The target was adenylate cyclase from Aerococcus christensenii, or possibly one domain of it. The site combined a helical surface, running from Val185 to Lys204, with a neighbouring patch made of strand residues Asp41 and Gln118 to Leu120, the loop from Thr42 to Gly45, and Lys48.

Target sequence: MNYVLETEFKNILSPEEYHKLLTHFKLDQQTANEQNNLYFDTASGQLKEAHAALRLRLTPSYAHLTFKQKFNSAQSKEVTDSLPLPLGQTIWQTGQLEIGPHVQDVLVELGIEPADLQILGRFHTKRLSGEWQGNTLVLDACHFPNFNDFELEMESPDSLEEAEKAFHRFLSTYHIPRRPSKQKVARMLLSDALYSFKTQSLKKGGRE

The binder was a nanobody, numbered here sequentially along its chain rather than by an antibody scheme.

Starting sequence: EVQLVESGGGLVQAGGSLRLSCVASGIDISKSRLAWYRQPPGNERDWVATILLAYDVYADSVKGRFTVSRDNAKNTLYLQMNSLEPEDTATYYCWDRDNGIWGQGTLVTVSS

Here is the predicted structure of the unmutated complex.
């Protein structure tokens, strides 16, 4: 078996909701997992067309290259290669990707040439984890250029139907409205576009 | 030498459509973060849309009406503008963010 199945639900949080959950679950008392994320696709978007993403996640202690492909709104399959940390740091700096054996197998299945993969972008995530009623609770503070947002993820070992019920019960319990997350790549690109807009306005004497 | 040249502007009735083109020379745009901006008469340039690889984002004012796209074989960026409104009247510029290069602009006038 070359992949891990994952069932998860995601929701955007307001800053107030994020901090309330942090304090309530005492997640501010743990060391956050500080992640540098680098995403790839081909010029034609072959991964996007396959409902997939390819990501390097670099932390102080590990480098993971992950292929993730969704087959519905909550379920995906993941394939991860652990890379030597120096190699991951080099890929982060240069954007010149070296593919691990398990990810390479998946790219071959999809007809994607590794040499055609190009940088989509980089962003940082501060991740804190807890548990709620047998589910993994994840709070992400996502740092994009000039924009931060906050995201709740709930990972469940249960059936899709039971996992969805648990997720909605969590939102109701903590008075959080359902706010489906856009893809992180889209959020990253929009944040950069808005920064460039503000910079152009300031350089030209600013708009009121 | 790097150049971006816009074309396709003109006069169009409200509700109409236009497709703008931006032809690049001296660079390969397939890897660049490219954008459309517009400058309404007497106003500052406003961001319209950005594309990187096959991923695109839009200003709220044009979302659902405008589509940015790229033809790598022709080294050309496009902006398809549908359901045009008089407020869309502006000079439209393409911009290569990674090289810091602007085109000269093409004027779009939307009549009521």
């Amino acid at each position: 078996m070359n992949y891990v199945l994952e069932t998860e639900f995601k929701n955007i949080l307001s800053p107030e909701e994020y901090h309330k959950l942090l304090t309530h679950f005492k997640l501010d008392q743990q060391t956050a997992n500080e992640q540098n994320n680098l995403y790839f696709d081909t010029a034609s978007g072959q991964l996007k067309e396959a409902h997939a993403a390819l990501r390097l996640r670099l932390t102080p202690s590990y480098a993971h290259l992950t292929f993730k492909q969704k087959f519905n709104s909550a379920q995906s399959k993941e394939v991860t290669d652990s890379l030597p940390l120096p190699l991951g740091q080099t890929i982060w700096q240069t954007g010149q990707l070296e593919i691990g054996p398990h990810v390479q197998d998946v790219l071959v299945e999809l007809g994607i040439e590794p040499a055609d993969l190009q940088i989509l972008g980089r962003f940082h995530t501060k991740r804190l984890s807890g548990e709620w009623q047998g589910n993994t609770l994840v709070l992400d503070a996502c740092h994009f250029p000039n924009f931060n947002d906050f995201e709740l993820e709930m990972e469940s070992p249960d059936s899709l139907e039971e996992a969805e019920k648990a997720f909605h019960r969590f939102l109701s319990t903590y008075h959080i409205p359902r706010r489906p997350s856009k893809q992180k790549v889209a959020r990253m690109l929009l944040s950069d576009a808005l920064y460039s807009f503000k910079t152009q306005s300031l350089k030209k004497g600013g708009r009121e | 030498e790097v150049q971006l040249v816009e074309s396709g502007g003109g006069l169009v009735q409200a509700g109409g459509s236009l497709r703008l083109s931006c032809v690049a020379s001296g660079i390969d745009i397939s890897k660049s973060r490219l954008a459309w901006y517009r400058q309404p008469p007497g106003n500052e340039r406003d961001w319209v849309a950005t594309i990187l690889l096959a991923y695109d984002v839009y200003a709220d004012s044009v979302k659902g009406r405008f589509t940015v796209s790229r033809d790598n074989a022709k080294n050309t960026l496009y902006l398809q503008m549908n359901s045009l409104e008089p407020e869309d009247t502006a000079t439209y510029y393409c911009w290569d963010r990674d090289n810091g290069i602007w085109g000269q602009g093409t004027l779009v006038t939307v009549s009521s």

All structures and binding outcomes were computed, and none was measured.

At the start, the binder's CDR2 covered the patch with Leu53, Ala54 and Tyr55, while its Thr50, Leu52 and Val57 leaned on the target's Leu189. The binder's Trp47 (framework) lay on the hydrophobic helical face, and its Arg33 (CDR1) and Arg97 (CDR3) formed salt bridges to the target's Asp192. Each step was made from, and compared with, the best design so far, which I call the working design.

With L53Y+A54R+D56Y+W95T, the first step, the binder was predicted to grip the target worse. The binder's Tyr53 kept the leucine's contacts with the target's Ala43, Gln118 and Leu120 but lost Asp41. Arg54 preserved the backbone hydrogen bond to the target's Lys48, and position 56 still made no steady contact. In CDR3, the small Thr95 no longer reached the target's Ser196. The pose also shifted, so the lost packing was a plausible cause, but no single edit could be blamed.

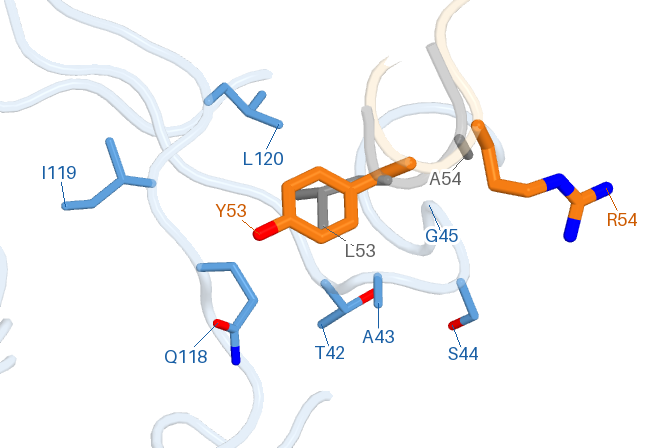
L53Y and A54R near the target's Ala43, Ser44, Gln118 and Leu120, with old side chains gray, new ones orange and target residues blue. Throughout, dashed lines are the polar contacts of just the one model drawn; only those that persist from model to model count as bonds in the text.

For T50V+A54S+V57E+R97K, the computed call was greatly weakened binding. No reliable pose emerged, leaving only the old contacts to reason from. The binder's Val57 had rested on the target's Leu189 and Leu190, and a glutamate there may have been costly, since leucines offer a charge no partner.

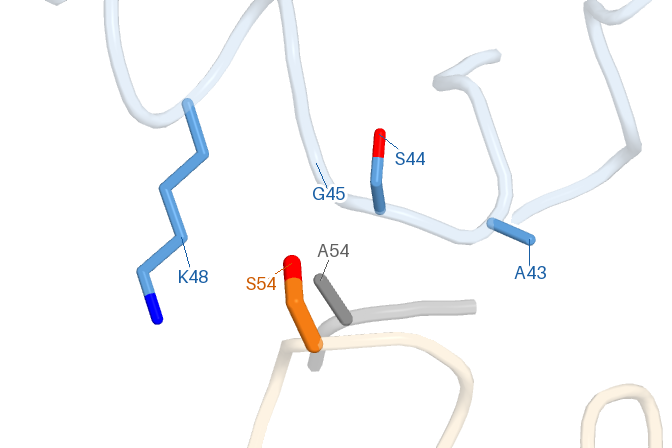
A54S beside the target's Ala43, Ser44, Gly45 and Lys48.

Consider S30P+R33Y+N99T+G100D, which raised the predicted affinity. In CDR1, Tyr33 gave up the salt bridge to the target's Asp192, but packed against that residue and Leu189 and hydrogen-bonded to the backbone of Ala193. The binder's Pro30 and Asp100 only grazed the target, and Thr99 made no steady contact. Elsewhere, framework Tyr37 gained a hydrogen bond to the backbone of the target's Phe197. A closer fit along the helical surface may explain the gain, and all four edits were carried forward.

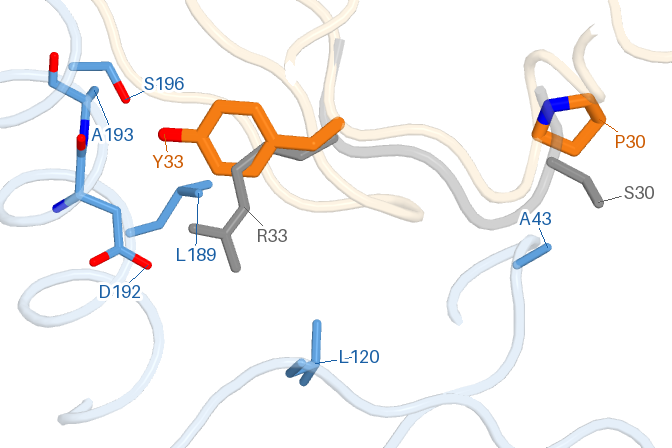
R33Y and S30P with the target's Ala43, Leu189, Asp192 and Ala193.

The next step looked at V57I+R97Q+D98N+D100G, and the prediction was sharply reduced binding. The complex could not be modelled with confidence. Ile57 added bulk where valine had met the target's Leu189 and Leu190, while the other edits removed CDR3 charges that had made little or no contact. Those contacts did not explain so large a loss.

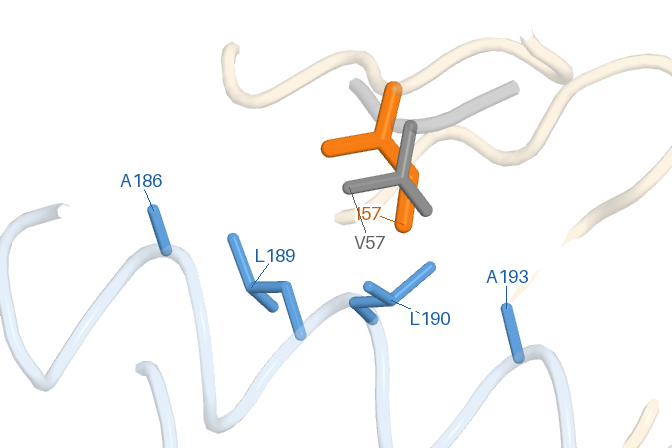
V57I next to the target's Ala186, Leu189, Leu190 and Ala193.

After L52I alone, the binder showed a predicted gain in affinity. Its Leu52 had packed on the target's Leu120, whereas isoleucine only brushed Leu120 and Leu189. Nearby, the binder's Ala54 picked up the target's Ser44, and Tyr55 traded Val185 for Leu189, although Tyr33 and Val57 each lost some packing. Isoleucine branches closer to the backbone and may have helped CDR2 settle differently. Whatever the mechanism, the credit belonged to this edit, and it joined the working design.

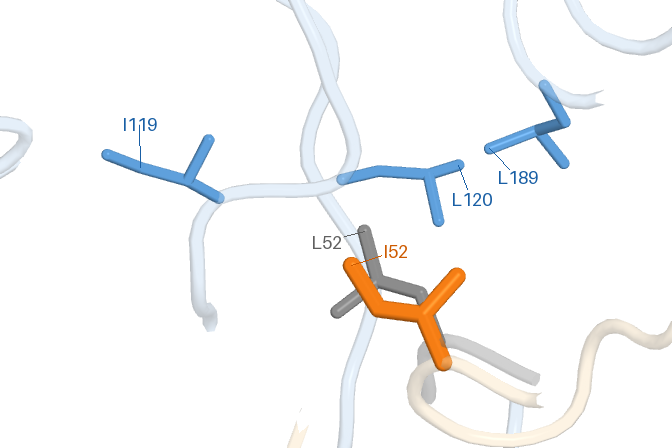
L52I with the target's Ile119, Leu120 and Leu189.

With Y33R+L34M+D56E+R97E, the modelled grip on the target got better. The restored Arg33 lost tyrosine's backbone hydrogen bonds to the target's Asp192 and Ala193, and merely skimmed Leu120. Glu97 exchanged a salt bridge with Asp192 for a hydrogen bond to the target's Ser196, while the binder's Val57 regained Leu190. Met34 and Glu56 made no steady contact. The contacts gave no clear reason for the gain, but suggested that pairing with Asp192 was dispensable. All four edits were kept.

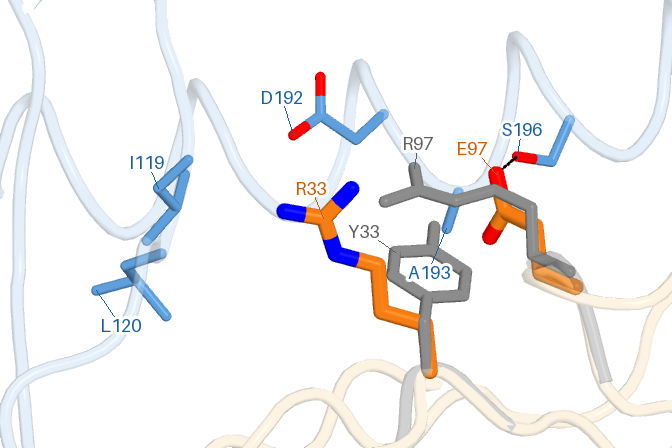
Y33R and R97E with the target's Leu120, Asp192, Ala193 and Ser196.

For R33Y+T50G+Y55L+D100H, predicted binding came out far weaker, with no dependable pose. In the working design, the binder's Tyr55 hydrogen-bonded to the target's Asp41 and packed against Lys48, Leu120 and Leu189. Its Asp100 now hydrogen-bonded to the target's Gln200 and formed a salt bridge with Lys203. Leucine lacks the hydroxyl and histidine the negative charge, so the step may have loosened both ends of the interface.

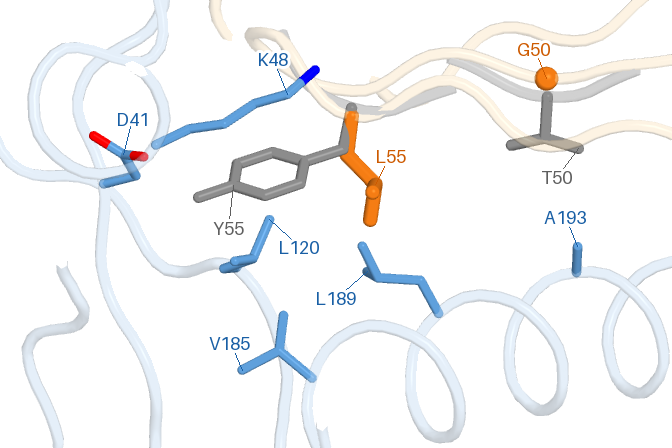
Y55L and T50G, laid onto the earlier pose, with the target's Asp41, Lys48, Leu120 and Leu189.

Consider P30R+L53N+V57W+D100A, which lowered the expected affinity a great deal. No convincing placement was found. The polar Asn53 replaced a leucine that had packed on the target's Asp41, Ala43, Gln118 and Leu120. Trp57 might have crowded the target's helical leucines, and Ala100 had no charge to offer Lys203.

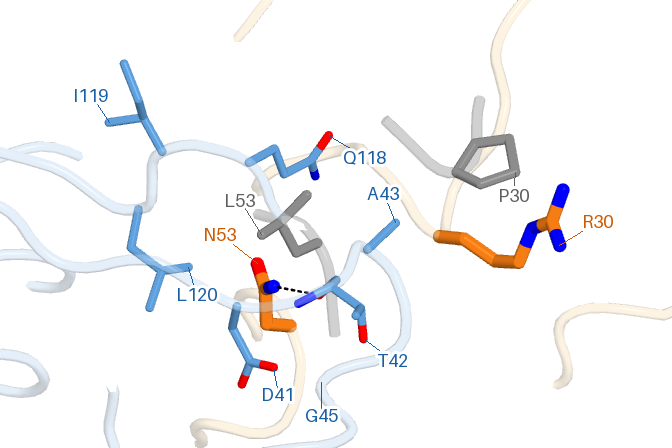
L53N and P30R near the target's Asp41, Ala43, Gln118 and Leu120.

Then came T50G+I52F+L53G+Y55F, predicted to reduce binding severely. Here the binder took up a shifted pose. Its Gly53 had no steady contact, Phe52 moved from the target's Leu120 to Leu189, Leu190 and Ala193, and Phe55 left the Asp41 patch for Ala186 and Leu190. The binder's Ala54 also lost its backbone hydrogen bond with the target's Ala43. Without the leucine side chain and the tyrosine hydroxyl, CDR2 seemed to have lost its anchor, and new packing on the helical face apparently did not compensate.

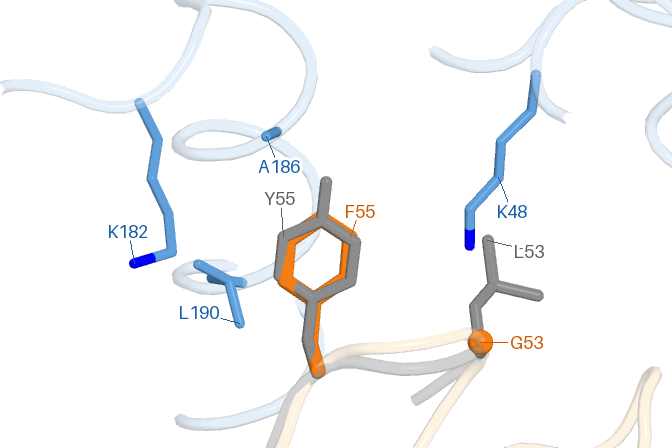
Y55F and L53G, with the old binder laid onto the new pose, near the target's Lys48, Ala186 and Leu190.

After A54K+Y55K+V57M+W95F, the models indicated a large loss in affinity and could not place the binder reliably. The step put two lysines where the binder had met the target's Lys48, inviting repulsion, and one of them replaced the Tyr55 ring. Phe95 was also smaller than the tryptophan that had spanned the target's Ser196 and Gln200.

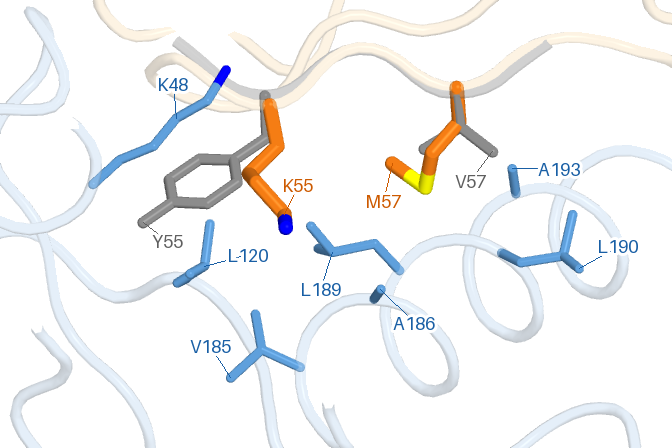
Y55K and V57M, laid onto the earlier pose, with the target's Lys48, Leu120, Leu189 and Leu190.

With T50V+Y55I+V57G+D100S, the binder was expected to hold the target much less well, and its pose was uncertain. Ile55 could not hydrogen-bond to the target's Asp41, Gly57 had no side chain to lay on Leu189 and Leu190, and Ser100 could not form the salt bridge to Lys203. Any of these could have contributed.

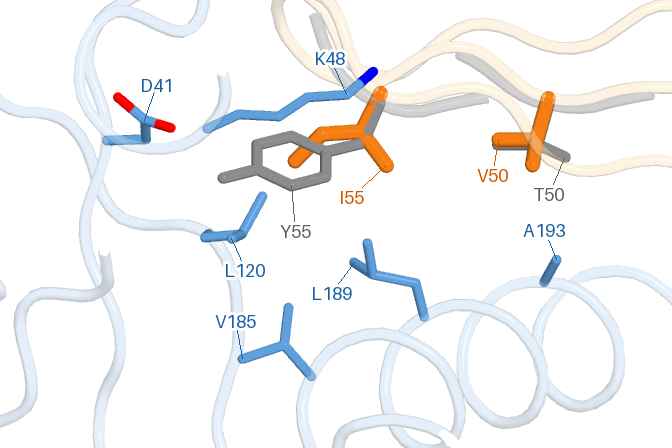
Y55I and T50V, laid onto the earlier pose, with the target's Asp41, Lys48, Leu189 and Ala193.

The computed call on I52L+L53Y+Y55D+D100T was a steep drop in binding, without a trustworthy pose. Leu52 undid an edit that had helped on its own. Asp55 put a negative charge where tyrosine had bonded to the target's Asp41, probably a poor match, and Thr100 removed the charge facing Lys203.

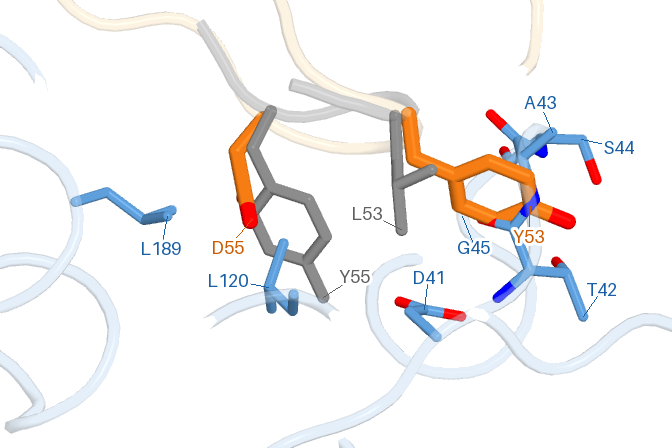
L53Y and Y55D, laid onto the earlier pose, with the target's Asp41, Ala43, Leu120 and Leu189.

Consider P30N+R33Q+Y55F+E97L, for which predicted affinity fell far below that of the working design. No firm pose was obtained. The binder's Pro30 and Arg33 had made only glancing contact, so suspicion fell on the lost hydrogen bonds, from Tyr55 to the target's Asp41 and from Glu97 to Ser196. Keeping an aromatic ring at 55 was not enough in this combination.

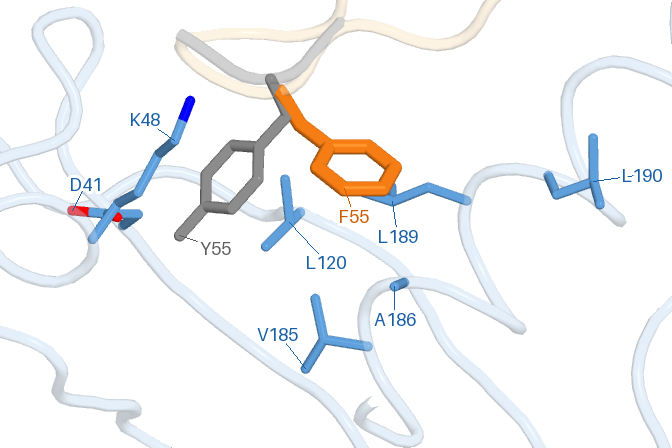
Y55F, laid onto the earlier pose, with the target's Asp41, Lys48, Leu120 and Leu189.

Another step looked at L53I+Y55S+V57I+W95N, and the prediction was a heavy loss of binding, with the pose unresolved. The binder's Ser55 kept a hydroxyl but was probably too short to reach the target's Asp41 or cover Leu120. Asn95 gave up the broad ring that had lain on the target's Ser196 and Gln200.

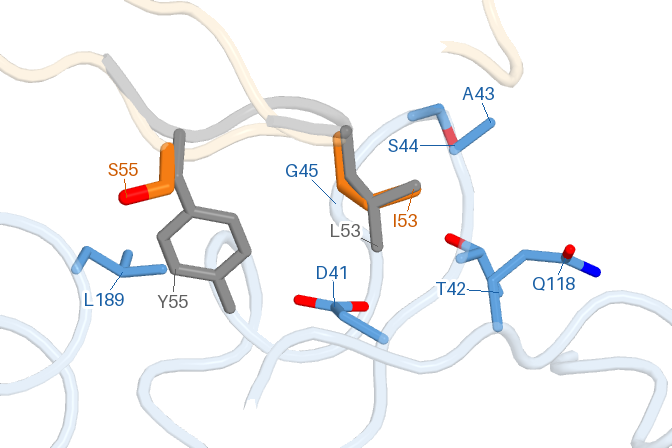
Y55S and L53I, laid onto the earlier pose, with the target's Asp41, Ala43, Gln118 and Leu189.

After P30L+T50I+I52V+L53V, modelled affinity was much lower, and no credible pose emerged. All the new side chains were hydrophobic, but the valines were shorter than the residues that had reached the target's Leu120 and its surroundings. Shape therefore seemed to matter as well as greasiness, though the edits at 30 and 50 could have shared the blame.

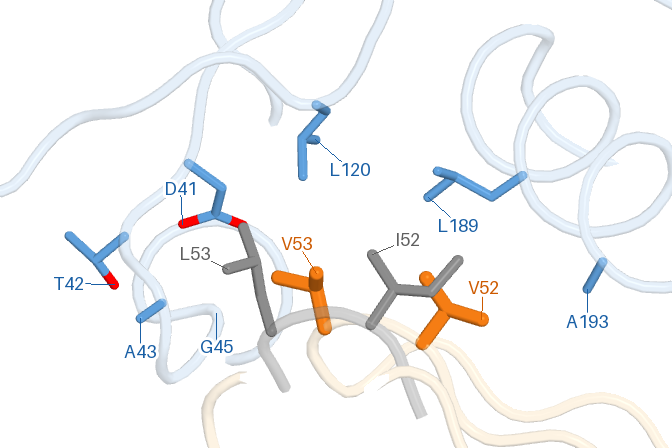
L53V and I52V with the target's Asp41, Ala43, Leu120 and Leu189.

The best design overall came from the sixth step and differed from the start by S30P+L34M+L52I+D56E+R97E+N99T+G100D. It was predicted to bind far better than the starting nanobody, with a confidently modelled interface.

Final sequence: EVQLVESGGGLVQAGGSLRLSCVASGIDIPKSRMAWYRQPPGNERDWVATIILAYEVYADSVKGRFTVSRDNAKNTLYLQMNSLEPEDTATYYCWDEDTDIWGQGTLVTVSS

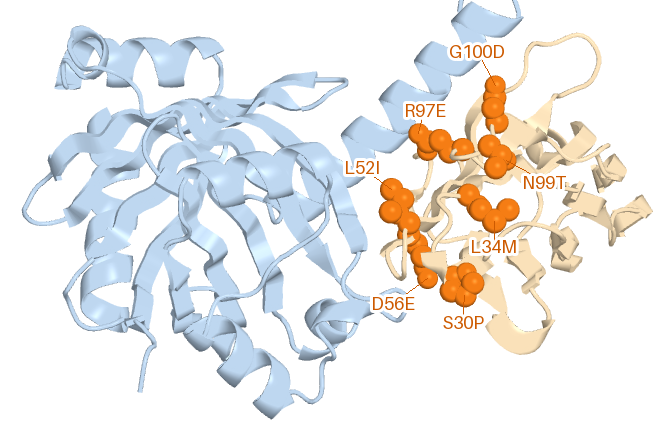
The whole final complex, with the target pale blue, the binder pale orange and side chains that differ from the start as orange spheres.

Against this target, the predictions favored a closely fitted CDR2. That meant leucine at 53 against the target's Ala43, Gln118 and Leu120, and tyrosine at 55, with a ring to pack and a hydroxyl for Asp41. Between them, alanine at 54 bonded through its backbone to the target's Ala43 and Lys48. Isoleucine was preferred to leucine at 52, the only preference tested in isolation.

On the helical surface, the favored binder laid compact Val57 on the target's Leu189 and Leu190, framework Trp47 and Tyr37 around Phe197, and Trp95 across Ser196 and Gln200. Its acidic Glu97 and Asp100 reached the target's Ser196, Gln200 and Lys203, and it needed no salt bridge to Asp192.

The predictions argued against replacing the binder's Tyr55 or Leu53, putting charge or bulk at 57, shrinking Trp95, and removing the acid at 100. Each of these was tried only alongside other edits, so they remained inferences from a recurring pattern.